Client: An arginine on one of this target's loops sits among residues from both the heavy and light chains of my antibody Fv. The target is a MOSC domain-containing protein from an Acidimicrobiia bacterium, with this sequence: MAHVTGIHISEDTWPGRPHSVEEVEAIAGQGLVGDRKFGARRQISIVSTEELDEAAAKLGDAIPMGSTRRQITISEGRFTREPGSAIRLGDVVVEVAGDCSPCDEMEESVGPGARAALVQLGGVVGAIVEGGVIRVGDPVEFE

The starting Fv is: VH: EVQLVESGGGLMRPGGSLKLSCAASGFTFSDYYMSWVRQTPEKRLEWVAYISWNSNLKYYADTEKGRFTISRDNAKNTLYLQLSSLKIEDTAMYYCVRDTLNDGEFDYWGQGTSVTVSS VL: DIKMTQSPSSMYASLGERVTFTCKASQDFGGYLSWFQQRPGKSPKTLIYRTSRLADGVPSRFSGSGSGQDYSLTISSLEYEDMGVYFCLQNLYTPLTFGGGTKLELK

Co-folded model of the target and the binder:
């Protein structure tokens, strides 16, 4: 069963370095409390270890947890990017809003070639439709 | 090629209502957020609203007014803006804008449709 | 709300000159700043996104820079088709907010 394996928050101005936390409050319509993107249009980003392992194989190198700059890492699963997709993280419900596109900041964090390796494997961005507290270890359901 | 064509503008009296439409073509409409942006007679640009690709999230520049409603019909590749309780200060050119989340935000703009509110 | 201030409201320059537009924000928004050009009688067109990234089809004479609260758009060598009004936008926090614009006219 999929579960939350990591939570990474960045409080610093751009470009901040993420640090791991054991839990985070998610506010519907706003984002993760304490993260610099709180109140932003992109409320939450989620990546899976299953997709990252595939990307690491394409890259030929490890991709450390948190290096992709995604906020929530889950143990397994492959995302659909279809309209109406939802992900439950414990009591929190996220509606998938789209692919989380690789960017220059992500490539600087992970290393050369990461942008190409993470195409369609770098997770999704979403909107929080039901808030709560997300904790490392929380169950993950694809709805 | 990406095309956005607005329609439905016109002359209105205060208190009236209009529904603006934006026909989209040349891209997969349901993969994008969409925005409305207006330009006042003083040439200021004002963001009005955006809507998520499946309509589950809608945001407005002035939620206390409650006068405008953004909507979309992905089967018809059409974005809408319902303007109600119109005021003179709503006089503007209304632009339909393709709205990306990751890169190139507001990357394509329509030609606009004119709304004039006068008594 | 994040206020975006562009000044001056208008400027004059000659063909071939280097022109710089400025945009100042009331607070940091992570560099999600876009620049738009509106030529006379036309709808706005996106020039720059994410502070410094050139939109597709935009000539390389345009460049953007900045961080924190202070941002610039530069035209390295002014051409006739560059006349118009230039707007900035912070595109991270709702409500999304535009600057007031700077009108560029030829001498």
């Amino acid at each position: 069963m999929a579960h939350v394996t990591g939570i990474h928050i960045s409080e610093d101005t751009w470009p901040g370095r993420p640090h791991s936390v054991e839990e985070v409050e998610a506010i519907a319509g706003q984002g993760l409390v304490g993260d610099r993107k709180f109140g932003a249009r992109r409320q939450i980003s989620i990546v899976s270890t299953e997709e990252l392992d595939e990307a690491a194989a394409k890259l030929g190198d490890a991709i450390p947890m948190g290096s992709t700059r995604r906020q929530i890492t889950i143990s397994e699963g492959r995302f659909t990017r279809e309209p109406g997709s939802a992900i439950r993280l414990g009591d929190v419900v996220v509606e998938v809003a789209g692919d989380c596109s690789p960017c220059d900041e992500m490539e600087e964090s992970v290393g050369p070639g990461a942008r190409a390796a993470l195409v369609q494997l770098g997770g999704v961005v979403g909107a929080i439709v039901e808030g709560g507290v997300i904790r490392v270890g929380d169950p993950v359901e694809f709805e | 090629e990406v095309q956005l064509v607005e329609s439905g503008g016109g002359l209105m009296r205060p208190g009236g209502s209009l529904k603006l439409s934006c026909a989209a073509s040349g891209f997969t409409f349901s993969d994008y957020y969409m925005s409305w942006v207006r330009q006042t007679p003083e040439k200021r640009l004002e963001w009005v609203a955006y809507i998520s690709w499946n309509s589950n999230l809608k945001y407005y520049a002035d939620t206390e007014k409650g006068r405008f409603t953004i909507s979309r019909d992905n089967a018809k590749n059409t974005l809408y803006l319902q303007l109600s309780s119109l005021k003179i200060e709503d006089t503007a050119m209304y632009y339909c804008v393709r709205d990306t989340l990751n890169d190139g935000e507001f990357d394509y703009w329509g030609q606009g449709t004119s709304v004039t509110v006068s008594s | 709300d994040i206020k975006m201030t562009q000044s001056p409201s208008s400027m004059y320059a000659s063909l071939g000159e280097r022109v710089t537009f400025t945009c100042k924000a009331s607070q940091d928004f992570g560099g999600y700043l876009s620049w738009f050009q509106q030529r006379p009688g036309k709808s706005p067109k996106t020039l720059i996104y994410r502070t410094s990234r050139l939109a597709d089809g935009v000539p390389s004479r345009f460049s953007g820079s900045g961080s924190g609260q202070d941002y610039s758009l530069t035209i390295s060598s002014l051409e006739y088709e560059d006349m118009g009004v230039y707007f900035c936008l912070q595109n991270l926090y709702t409500p999304l907010t535009f600057g007031g614009g700077t009108k560029l006219e030829l001498k």

Consultant: That is target R41, numbering sequentially along each chain, as I also do for the antibody. All structures and outcomes here are computed predictions, with no assay behind them. Heavy D99 forms a salt bridge with R41, light N91 hydrogen-bonds to it, and heavy Y50, heavy L101 and light L96 lie against it. CDR-L3 follows the target loop from R36 to R41, while CDR-H2 covers a patch around target P83, E95 and A97.

Client: What does light N91K do?

Consultant: It underperforms the starting design badly in silico. The CDR-L3 asparagine hydrogen-bonds to target R41, but with lysine the complex cannot be modelled reliably. A positive charge beside the arginine is the likely trouble.

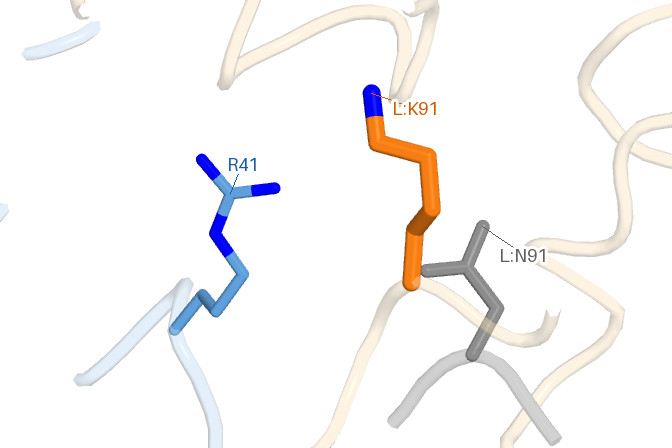
Light N91K beside target R41, with the old side chain in gray, the new one in orange and target residues in blue. Here and below, any dashes link polar atoms that lie close in one sampled model; the text follows the consensus of the predictions, so the two can differ.

Client: And heavy Y33S with light L96F?

Consultant: The pair is predicted to be strongly deleterious. Originally heavy Y33 grazes target R41 and light L96 rests against it; the mutant has no dependable binding mode. Shrinking one neighbour while enlarging another may distort the arginine's pocket, though I cannot separate the two effects.

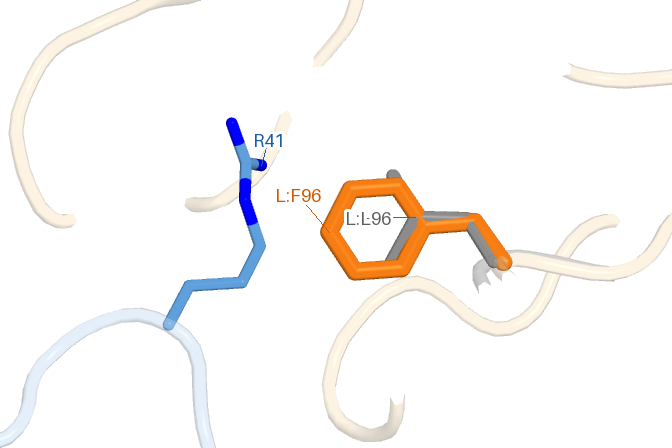
Light L96F near target R41, with the mutant overlaid on the earlier design's pose.

Client: What about light L92F?

Consultant: This mutant outperforms the start in silico and becomes the current lead. Like leucine, phenylalanine lies against target A40 and keeps a backbone-to-backbone hydrogen bond with R41. Those unchanged contacts do not explain the gain, although the broader ring may cover the loop better.

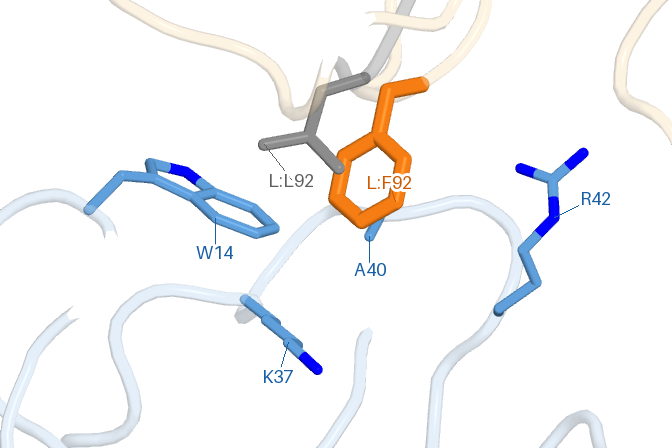
Light L92F with target W14, K37, A40 and R42.

Client: Suppose we add heavy W53Y and heavy D103P.

Consultant: That mutant falls far below the current lead in silico. In the lead, W53 in CDR-H2 covers target P83, G84, E95 and A97, and D103 in CDR-H3 only brushes R42. Afterwards no trustworthy pose emerges. Proline could constrain CDR-H3, or the smaller ring could matter; this pair alone cannot say.

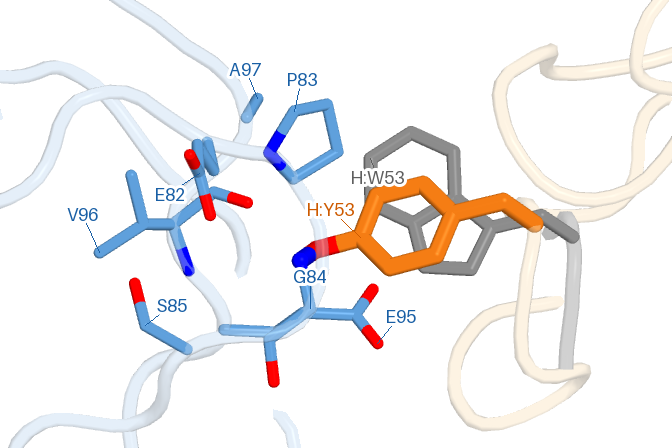
Heavy W53Y among target P83, G84, E95, V96 and A97.

Client: How does light Y32G fare?

Consultant: It is predicted to be deleterious. The CDR-L1 tyrosine leans on target R42, whereas glycine keeps no consistent contact. Heavy L101's backbone hydrogen bond to R42 and light N91's bond to R41 disappear, and light R50 ends up near the like-charged R42. Heavy N102 gains a backbone bond to R42 and heavy N56 reaches V129, but apparently these do not compensate.

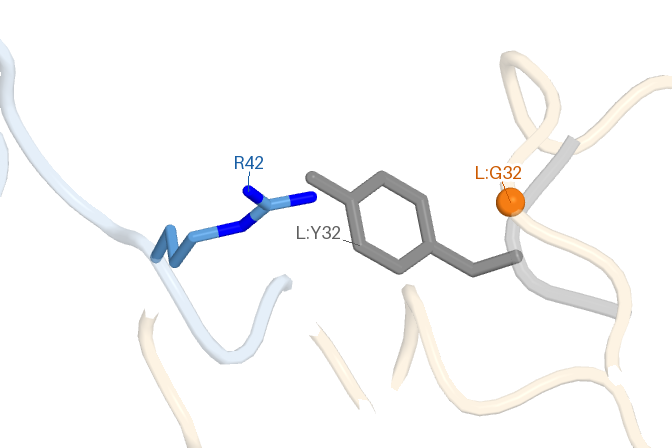
Light Y32G next to target R42.

Client: And light Y93F?

Consultant: The prediction is neutral, so the lead keeps tyrosine. Removing the hydroxyl costs a hydrogen bond to the backbone of target R36, but the ring still meets A40 and also lies along K37 and G39. I infer that the ring contributes more than that bond.

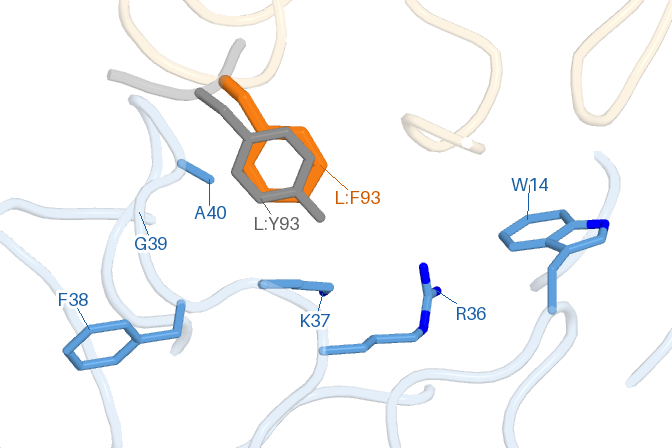
Light Y93F along the target loop from R36 to A40.

Client: What happens with heavy Y59L plus light Y32N?

Consultant: Together they perform about as well as the current lead in silico, and neither is kept. Heavy Y59 contacts target G29 and hydrogen-bonds to Q43, while leucine hardly reaches either. Light N32 likewise only skims R42. Meanwhile heavy E105 gains a salt bridge with R42, and heavy N56 and L101 pick up V129 and A97, which may offset the losses.

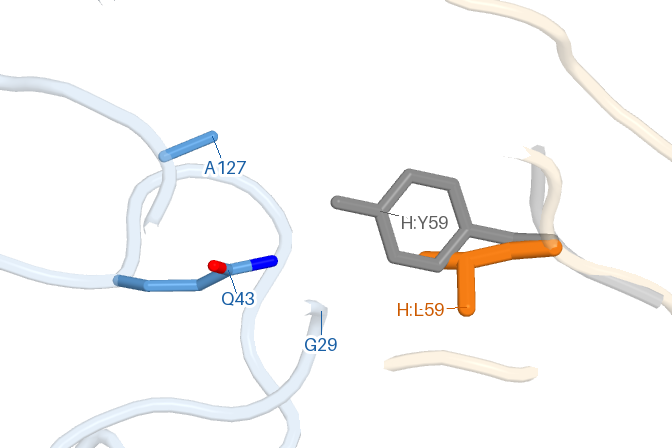
Heavy Y59L near target G29, Q43 and A127.

Client: How about heavy D99E with light F92L?

Consultant: They are predicted to be highly deleterious. The lead has heavy D99's salt bridge to target R41 and light F92's contacts with A40 and R41, but the mutant cannot be placed with confidence. F92L merely restores the starting residue, which supports a modelled interface, so suspicion falls on D99E. Glutamate keeps the charge but may be too long for this spot.

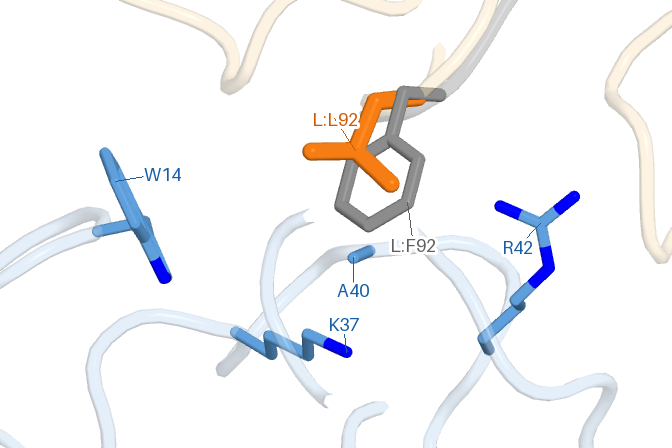
Light F92L with target W14, K37, A40 and R42.

Client: And heavy W53Y paired with light N91D?

Consultant: This mutant outperforms the current lead by a wide margin in silico and takes its place. Where light N91 has a hydrogen bond to target R41, aspartate forms salt bridges with R41 and R42, plus a backbone hydrogen bond to R42. Heavy Y53 covers the same patch as tryptophan. Heavy N56 gains contact with V129, and heavy L101 and N102 with A97, while heavy N54 loses its bond to E95 and heavy L57 leaves A127.

Charge pairing is the plausible driver, though neither mutation is tested alone. Tyrosine is evidently tolerated here, which points toward D103P in the earlier pairing.

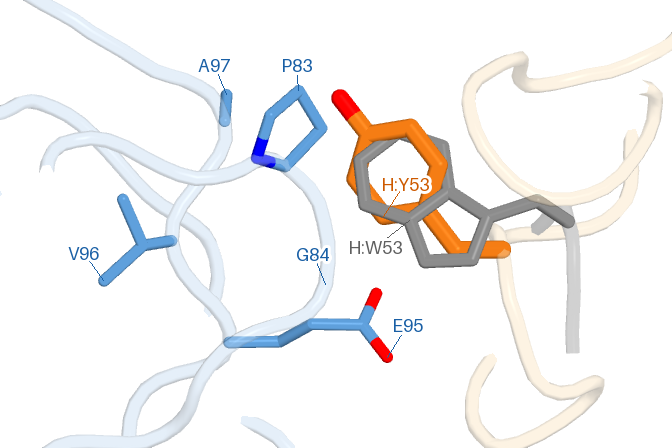
Heavy W53Y against target P83, G84, E95, V96 and A97.

Client: From there, what do heavy Y53F and light Y32L do?

Consultant: They underperform the new lead in silico. Heavy F53 retains the tyrosine's neighbours, and light L32 still rests on target R42. The one new feature is heavy D31 approaching target E82, acid beside acid. That repulsion or the loss of the ring beside R42 could contribute, but the contacts do not settle it.

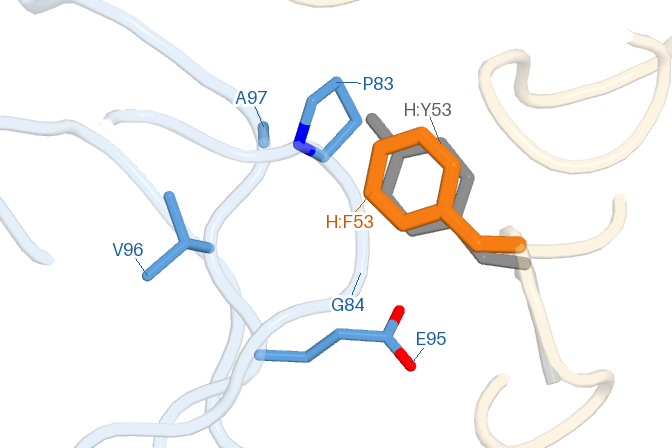
Heavy Y53F facing target P83, G84, E95, V96 and A97.

Client: What about light Y32I alone?

Consultant: The predicted effect is deleterious. Isoleucine makes only glancing contact with target R42, and light R50 again sits near that arginine. A flat aromatic face probably suits the guanidinium group better than a branched aliphatic chain does.

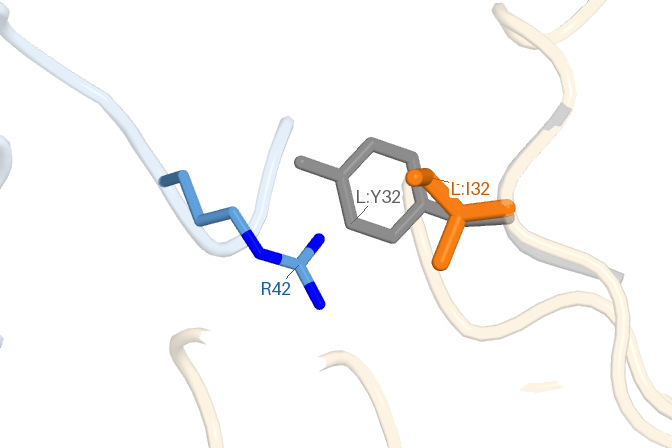
Light Y32I beside target R42.

Client: And light Y32R with light Y93D?

Consultant: In silico they underperform severely. Light R32 still touches target R42, but puts two positive charges together. Light D93 loses the tyrosine's bond to the R36 backbone and scarcely meets G39 and A40. Light F92 also leaves K37, and light T94 loses its backbone pairing with G39. Both repulsion and a loosened CDR-L3 may be involved.

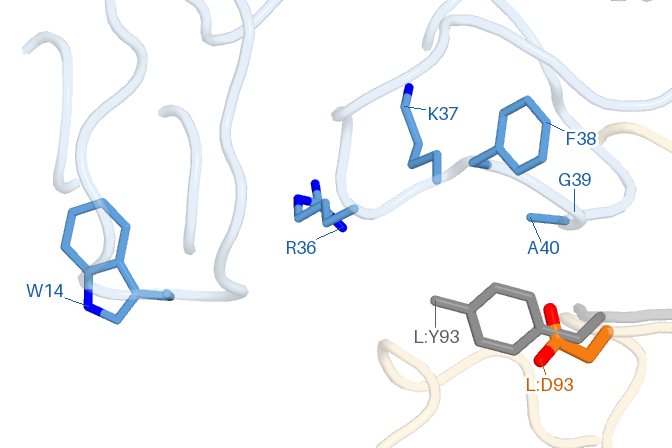
Light Y93D along target R36, K37, F38, G39 and A40.

Client: What comes of heavy Y50S and heavy D99L?

Consultant: A strongly deleterious effect is predicted. In the lead, heavy Y50 flanks target R41 and heavy D99 pairs with its charge; the mutant yields no credible complex. Removing both an aromatic wall and a counter-charge presumably leaves the arginine poorly accommodated, though the share of each is unknown.

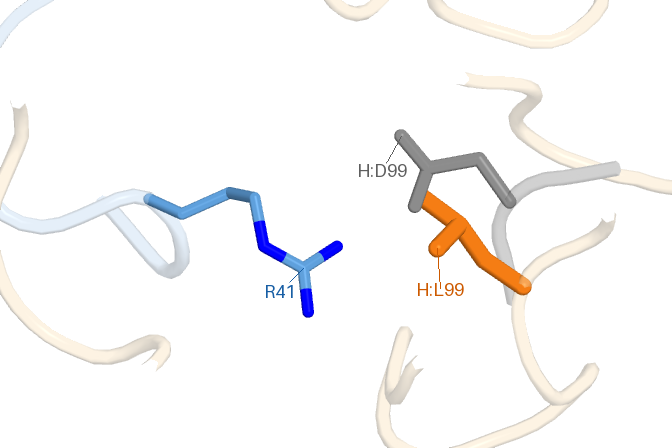
Heavy D99L next to target R41.

Client: How do light D91Y and light Y93R compare?

Consultant: They underperform the current lead greatly in silico. Light Y91 only grazes target R41 and R42, so its salt bridges are gone. Light R93 still meets G39, but bonds to the backbone of F38 instead of R36 and gives up A40. Heavy L101's packing with R42, light F92's with K37 and light T94's backbone pairing with G39 also go. Heavy Y53 gains a bond to the A97 backbone, seemingly too little to replace them.

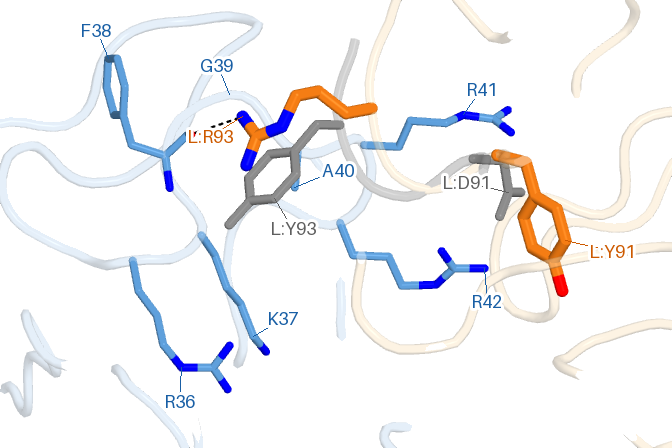
Light Y93R and D91Y along the target loop from R36 to R42.

Client: And light F92L with light Y93L?

Consultant: This combination is predicted to be markedly deleterious. Light L92 keeps target A40 and the backbone bond with R41 but loses K37, and light L93 retains only A40. Light T94's hydrogen bonds to G39 and heavy L101's packing with R42 vanish, although heavy Y50 now bonds to R41 and heavy L57 touches G29. The two rings probably help seat CDR-L3 along the loop.

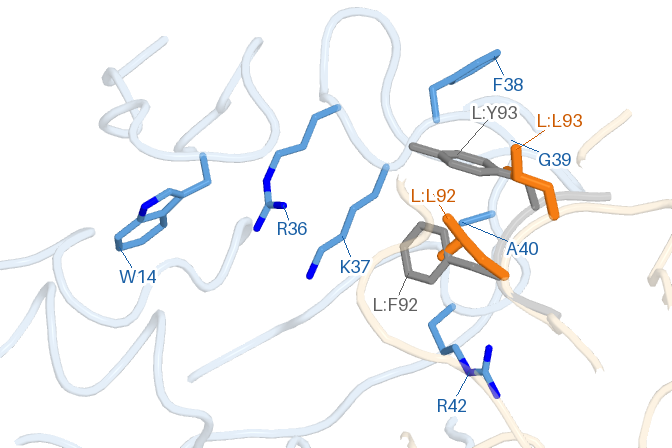
Light F92L and Y93L with target W14, R36 through A40, and R42.

Client: Which design is best overall?

Consultant: The one carrying heavy W53Y, light N91D and light L92F. It far outperforms the start in silico, and its interface is confidently predicted. Its sequence is: VH: EVQLVESGGGLMRPGGSLKLSCAASGFTFSDYYMSWVRQTPEKRLEWVAYISYNSNLKYYADTEKGRFTISRDNAKNTLYLQLSSLKIEDTAMYYCVRDTLNDGEFDYWGQGTSVTVSS VL: DIKMTQSPSSMYASLGERVTFTCKASQDFGGYLSWFQQRPGKSPKTLIYRTSRLADGVPSRFSGSGSGQDYSLTISSLEYEDMGVYFCLQDFYTPLTFGGGTKLELK

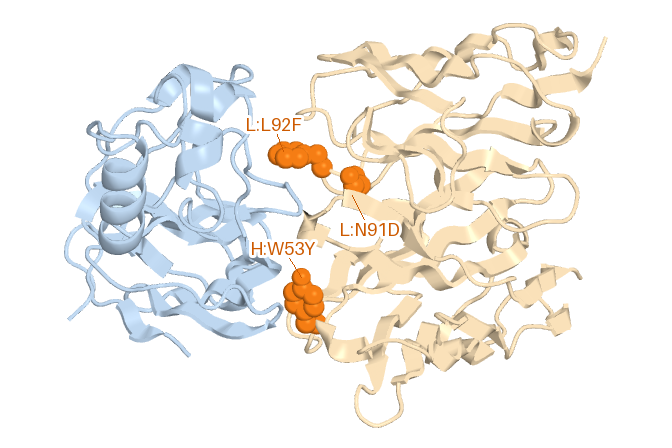
The whole final complex, with the target in pale blue, the binder in pale orange and side chains that differ from the start as orange spheres.

Client: So what does this target want from a binder?

Consultant: The predictions favor short acidic side chains around target R41 and R42: aspartate at heavy 99 and light 91. The best design encloses R41 with heavy Y50, heavy L101 and light L96, although these are not tested singly. Tyrosine is preferred at light 32 beside R42; asparagine breaks even only in a double mutant where another acid reaches that arginine.

Along the target loop from R36 to A40, the predictions favor aromatic rings at light 92 and 93, with the hydroxyl at 93 optional. Heavy 53 accommodates tyrosine or tryptophan over target P83 and A97, and heavy 59 appears more forgiving. They disfavor positive charge beside the two arginines, lengthening or removing the acid at heavy 99, stripping the rings from CDR-L3 and, tentatively, proline at heavy 103.